How can a small helical protein hold on to a surface that offers few charges to pair with? The site on this bacterial SCP2 domain-containing protein is rich in methionine and proline. Methionines are greasy and flexible, while prolines are rigid and have no backbone NH to donate, so a binder must work largely with nonpolar surfaces and scattered polar groups.

Target sequence: MSKNPFLSEAWLDAIIALQEEYDGQLPPPAVKMKMNQIVKGMPFGDEVLHFHLDSSEGAGKLGKGHVDGADVTVTTDYDTARALVVDQNQAAAMQAFMSGRIKVDGDMTKIMTPQPPKNDAQKELDQKIMEMTS

Starting minibinder, 71 residues: SEALELLDEHYEKLKELTDDPDELEKVYEAAKARVEYEIENGEDEDEILYRVEIYILQLYMLYYYLKRRRR

Modelled complex:
Amino acid sequence: MSKNPFLSEAWLDAIIALQEEYDGQLPPPAVKMKMNQIVKGMPFGDEVLHFHLDSSEGAGKLGKGHVDGADVTVTTDYDTARALVVDQNQAAAMQAFMSGRIKVDGDMTKIMTPQPPKNDAQKELDQKIMEMTS
Amino acid sequence: SEALELLDEHYEKLKELTDDPDELEKVYEAAKARVEYEIENGEDEDEILYRVEIYILQLYMLYYYLKRRRR
């Protein structure tokens, strides 16, 4: 499995393809939500990346660009996003939030609601995502 | 359990400070229910504590978010 830089166009395409492969196999979301993401300071392409996460009709799915009617918009920068997702650095999350490097506009309680237990398919998907990310 | 005690300790601190007790309580109750579910199903104690640390982080982030919105 080839590796793609985190949040690159190739990475996004690979995530979308993986989501289609696992469609119907993942646990239902704890909360139905549409979340728009803004990532500043991108190291490739345009300086700002827009994408969304949509759990309004089933397990959450990543898509390119923003959607109308999002419940929440999260703004951060590439280095912060990488620390949270790739490095799984929880201390960095609080530090970034307190310093304003993560901004949340909208329904914060939906973001803070605990996720459902992972089934085996979700665990497998998570592992494949980590294996394909550089 | 140690996980529930830790979660409750931090929630009680935030409850005394917050101007938004209903929103904080909703997230706390969801976190508590998840921890109780995991305990009843025999999940690994170290995994439960790890998730509780995440839930506590989420409660503090919610507290500060709501406090800033009032400004």

All structures and changes in binding described here are computed, not measured. Each edit is made to the working design, the best one so far, and residues belong to the binder unless marked as the target's.

At the start, the binder's second helix runs from target T109 along the loop holding target P114 to P117. Its third helix covers target M94, F97, M98, M108 and M112.

What does R34K do in the second helix? Predicted binding is weaker. R34 lies against target P117 and hydrogen-bonds to the backbone of target Q115, whereas the lysine design cannot be placed reliably on the target. Both residues are positive, so arginine's flat, hydrogen-bonding guanidinium group may matter more than charge alone. R34 stays.

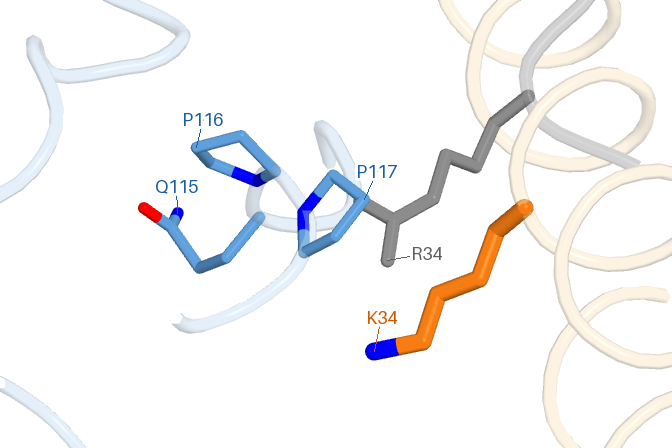
R34K beside target Q115, P116 and P117, with the old side chain gray, the new one orange and target residues blue. Here and below, any dashes link polar atoms that lie close in one sampled model; a bond that most other predictions lack is treated as absent in the text.

How does Q58L fare in the third helix? It is computed to be unfavorable. Q58 rests on target M112, and although leucine might seem a natural partner for methionine, no convincing bound arrangement emerges. The position may need a polar tip, and the edit is dropped.

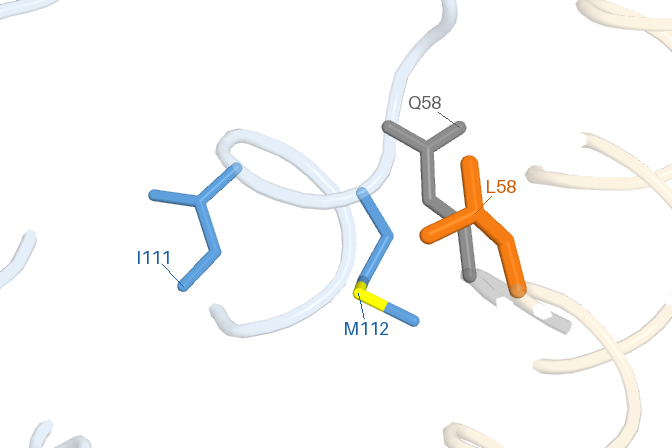
Q58L with target I111 and M112.

What about Q58R at the same position? This design scores above the working design and replaces it. Arginine keeps the contact with target M112, while E23 and L62 lose theirs with target T109, and M61 with target M112. Arginine combines a greasy stem with a polar end, but these contacts do not explain the gain.

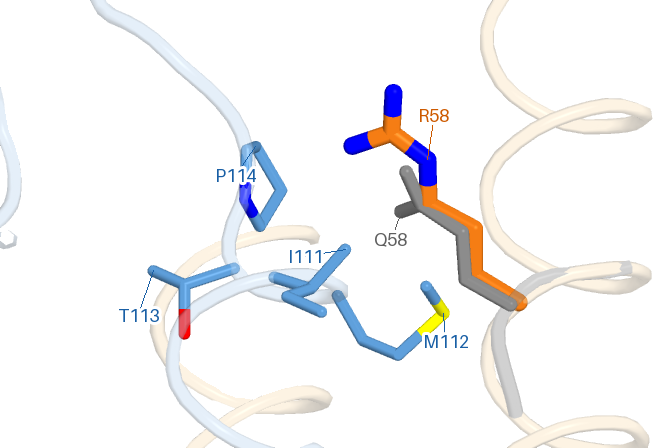
Q58R with target I111, M112, T113 and P114.

What follows from E38Y in the second helix? The edit is expected to help. Glutamate has no lasting contact with the target, while tyrosine settles against target P117, and E23 and L62 regain target T109. Aromatic rings often pack well against proline rings, a plausible source of the benefit. Y38 is carried forward.

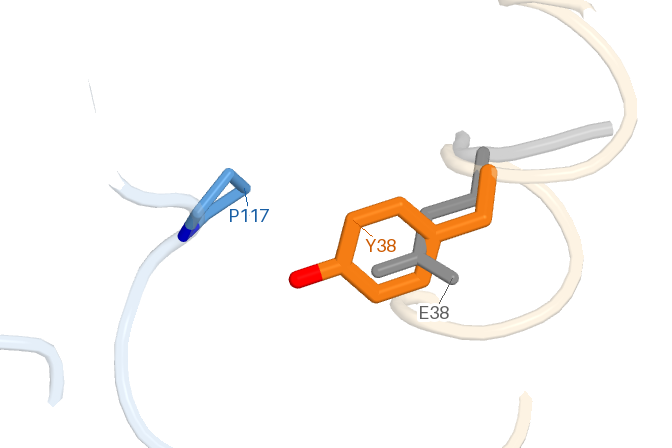
E38Y with target P117.

Does I54T in the third helix make a difference? Predicted binding is about the same. Isoleucine's packing against target Q90 gives way to a hydrogen bond from threonine, while E23 and L62 come off target T109. The gain and losses may cancel, and the working design keeps I54.

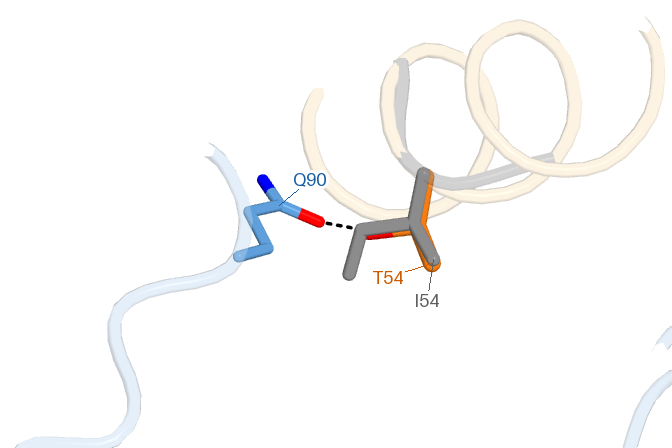
I54T with target Q90.

How does R58N compare? It scores about level with the working design. Asparagine still touches target M112, and M61 recovers its own contact with that residue. A short, neutral, polar side chain serves about as well here, which suggests that positive charge is not essential. R58 remains.

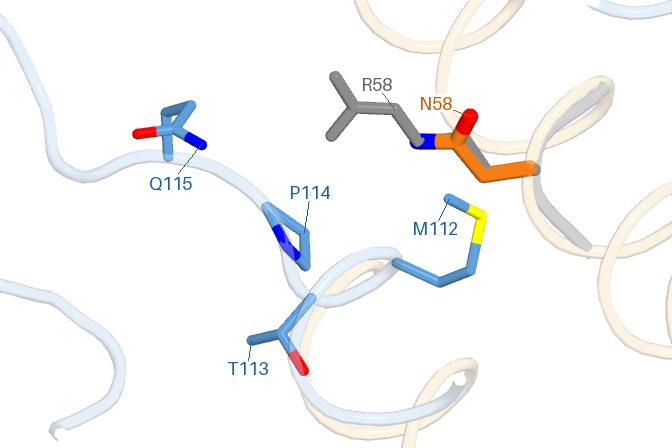
R58N with target M112, T113, P114 and Q115.

What happens with V27M in the second helix? Predicted binding is far weaker. Valine fits against target T109 and M112, but with methionine the binder has no dependable placement. The longer side chain probably crowds a spot where the helix passes close to the target. V27 is retained.

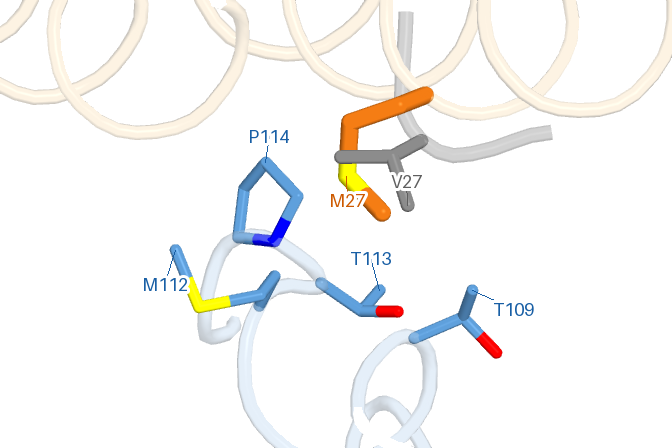
V27M with target T109, M112, T113 and P114.

What do L57M and Y60E do together in the third helix? The pair is computed to be favorable, and both enter the working design. M57 keeps leucine's contact with target M94 and also reaches target Q90. E60 lies against target M94, which tyrosine only grazed.

Elsewhere, E23 trades packing for a hydrogen bond with target T109 and approaches the like charge of target D107, while R68 loses hydrogen bonds to the backbone of target F97 and M98. Flexible side chains may fit better around target M94, but neither edit can be credited alone.

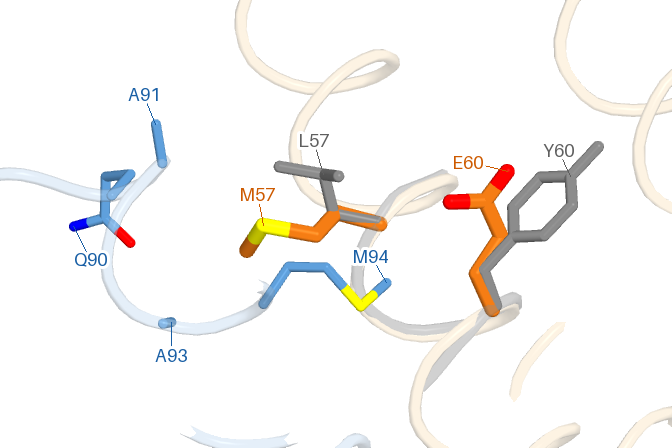
L57M and Y60E with target Q90, A91, A93 and M94.

And L24F with Y38M, both in the second helix? This design scores below the working design. Position 24 makes no persistent target contact before or after, and methionine at 38 gives up the contact with target P117. V27 shifts from target T109 to target T113, A30 meets target P114, M57 meets target A91, and E60 leaves target M94. Losing the tyrosine ring is a plausible cause, though F24 could also disturb the binder's own packing. Neither edit is kept.

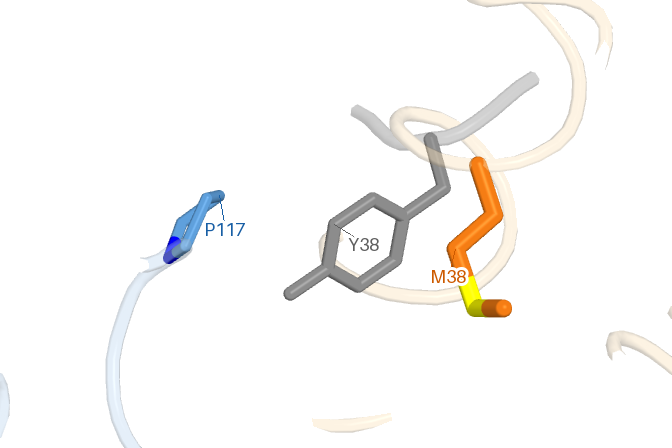
Y38M with target P117.

What does Y38I do on its own? It is expected to hurt greatly. Where tyrosine lay against target P117, isoleucine leaves the complex without a trustworthy structure. Together with the glutamate and methionine designs, this suggests that the position favors a broad aromatic face over mere hydrophobicity. Y38 stays.

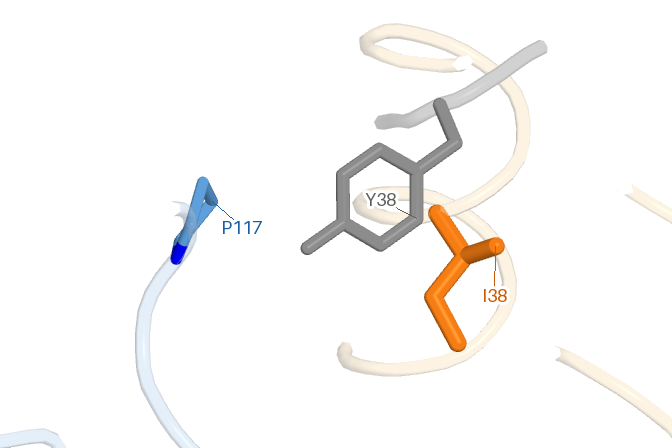
Y38I laid onto the earlier design's pose, with target P117.

What comes of reversing a charge with E60R? Predicted binding is essentially unchanged. Arginine leans on target M94 as glutamate does, and M57 picks up target A93. E23 loses both its hydrogen bond to target T109 and its closeness to target D107. The carbon stem at position 60 probably matters more than the sign of its charge. The working design keeps E60.

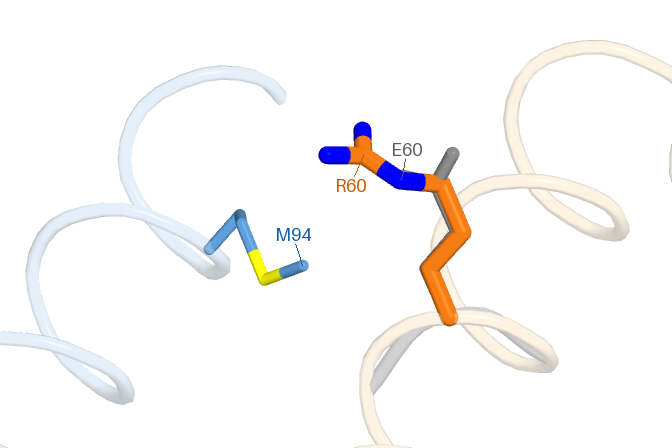
E60R with target M94.

How does A31M fare in the second helix? Predicted binding is stronger. Alanine only brushes target P114, while methionine reaches far enough to pack against it, probably filling a gap beside the ring. K26 also meets target T109, and E23 returns from hydrogen bonding to packing there, away from the negative charge of target D107. M31 joins the working design.

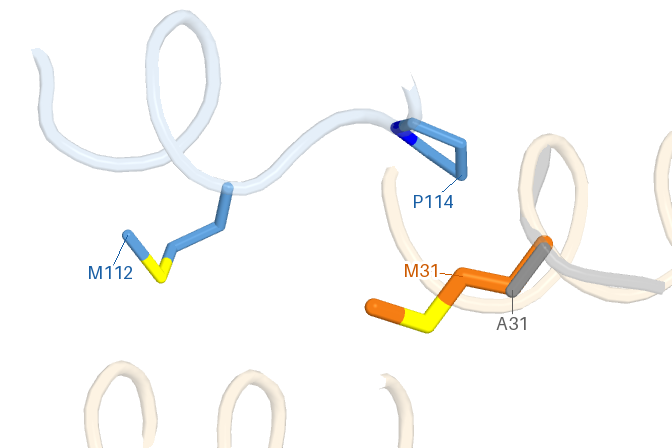
A31M with target M112 and P114.

What is the effect of R34F? It is computed to be strongly unfavorable. By now R34 lies along target P114, P116 and P117 while hydrogen-bonding to the backbone of target Q115, and with phenylalanine no reliable complex is found. Since lysine also scores lower, the loop appears to favor arginine's combination of reach, flatness and hydrogen-bond donors. R34 is retained.

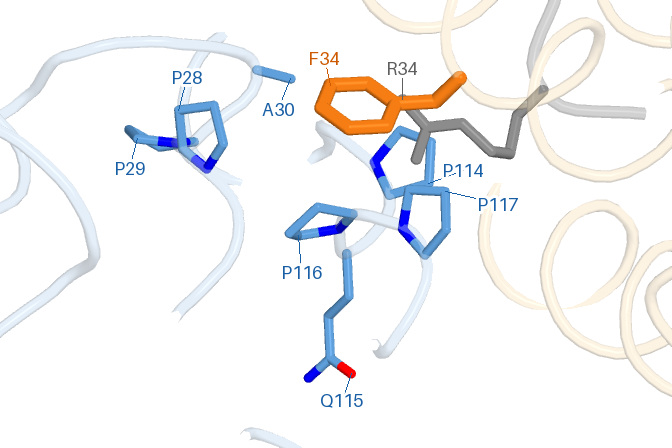
R34F with target P114 to P117 and target P28, P29 and A30.

Does R51Y in the third helix change anything? The edit is computed to be roughly neutral. Neither side chain makes a sustained contact with the target, which probably explains the indifference. R51 stays.

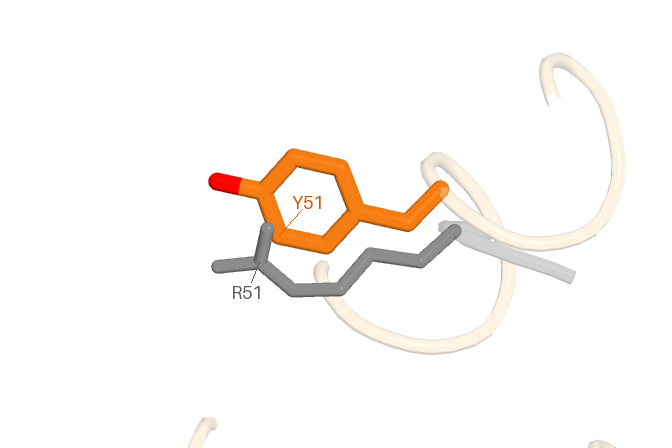
R51Y, with no target residue close enough to be drawn.

What about Y55I, a turn further along? It scores far below the working design and is set aside. Tyrosine rests on target P114, whereas isoleucine holds no steady contact. E23 and K26 also lose target T109, although R68 gains target M98. As at position 38, a short branched side chain seems a poor substitute for a ring facing proline.

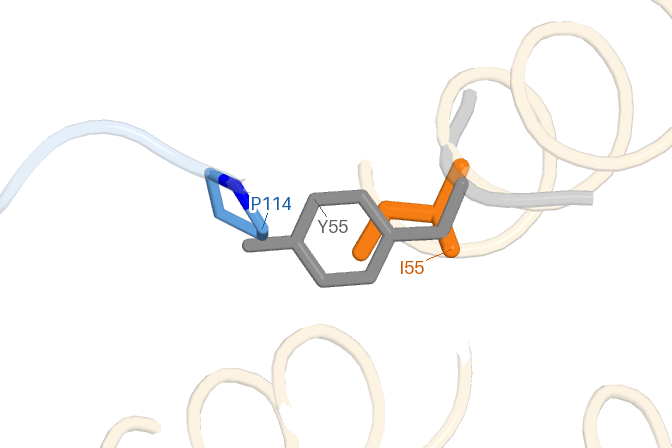
Y55I with target P114.

How does M61F in the third helix turn out? Predicted binding is much weaker. Methionine nestles among target M94, F97 and M108; phenylalanine keeps the latter two but exchanges target M94 for target M112. Farther off, E23 and K26 lose target T109, and R34 loses target P114. The rigid ring may shift the whole binder where a flexible chain could adapt. M61 remains.

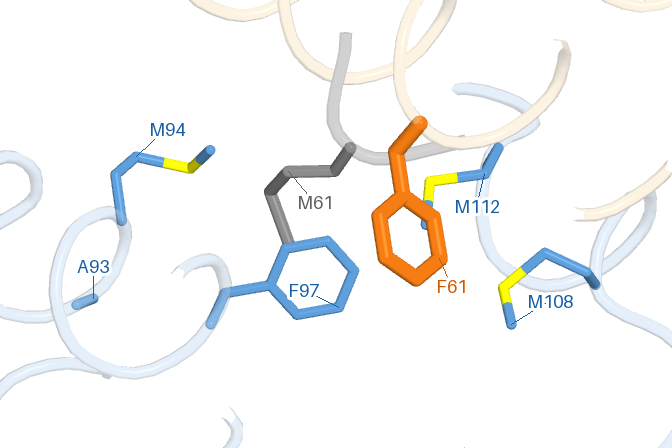
M61F with target A93, M94, F97, M108 and M112.

The best design overall carries A31M, E38Y, L57M, Q58R and Y60E. Its predicted binding is far stronger than that of the start, and its interface is modelled with confidence.

Final sequence: SEALELLDEHYEKLKELTDDPDELEKVYEAMKARVEYYIENGEDEDEILYRVEIYIMRLEMLYYYLKRRRR

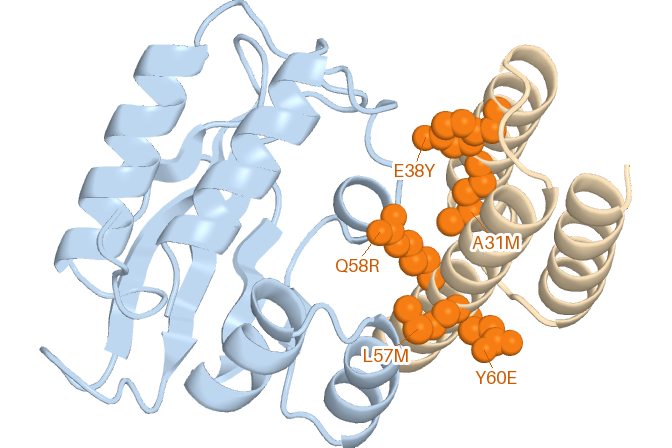
The final complex, with the target pale blue, the binder pale orange and side chains that differ from the start as orange spheres.

The predictions favor a binder that covers both the target's proline-rich loop and its methionine-rich patch. At the loop, they favor arginine at 34 to bond with the backbone of target Q115, tyrosines at 38 and 55 against target P117 and P114 respectively, and methionine at 31 for further packing on target P114.

At the patch, they favor compact valine at 27, flexible methionine at 61, and a polar residue such as arginine or asparagine at 58, beside target M112. M57 and E60 are favored as a pair around target M94. Positions 51, 54 and 60 look more forgiving, accepting tyrosine, threonine and arginine respectively.

The changes to avoid are lysine or phenylalanine at 34, isoleucine in place of tyrosine at 38 or 55, leucine at 58, methionine at 27 and phenylalanine at 61. Even on this greasy surface, a hydrophobic side chain is expected to help only where its shape suits the space.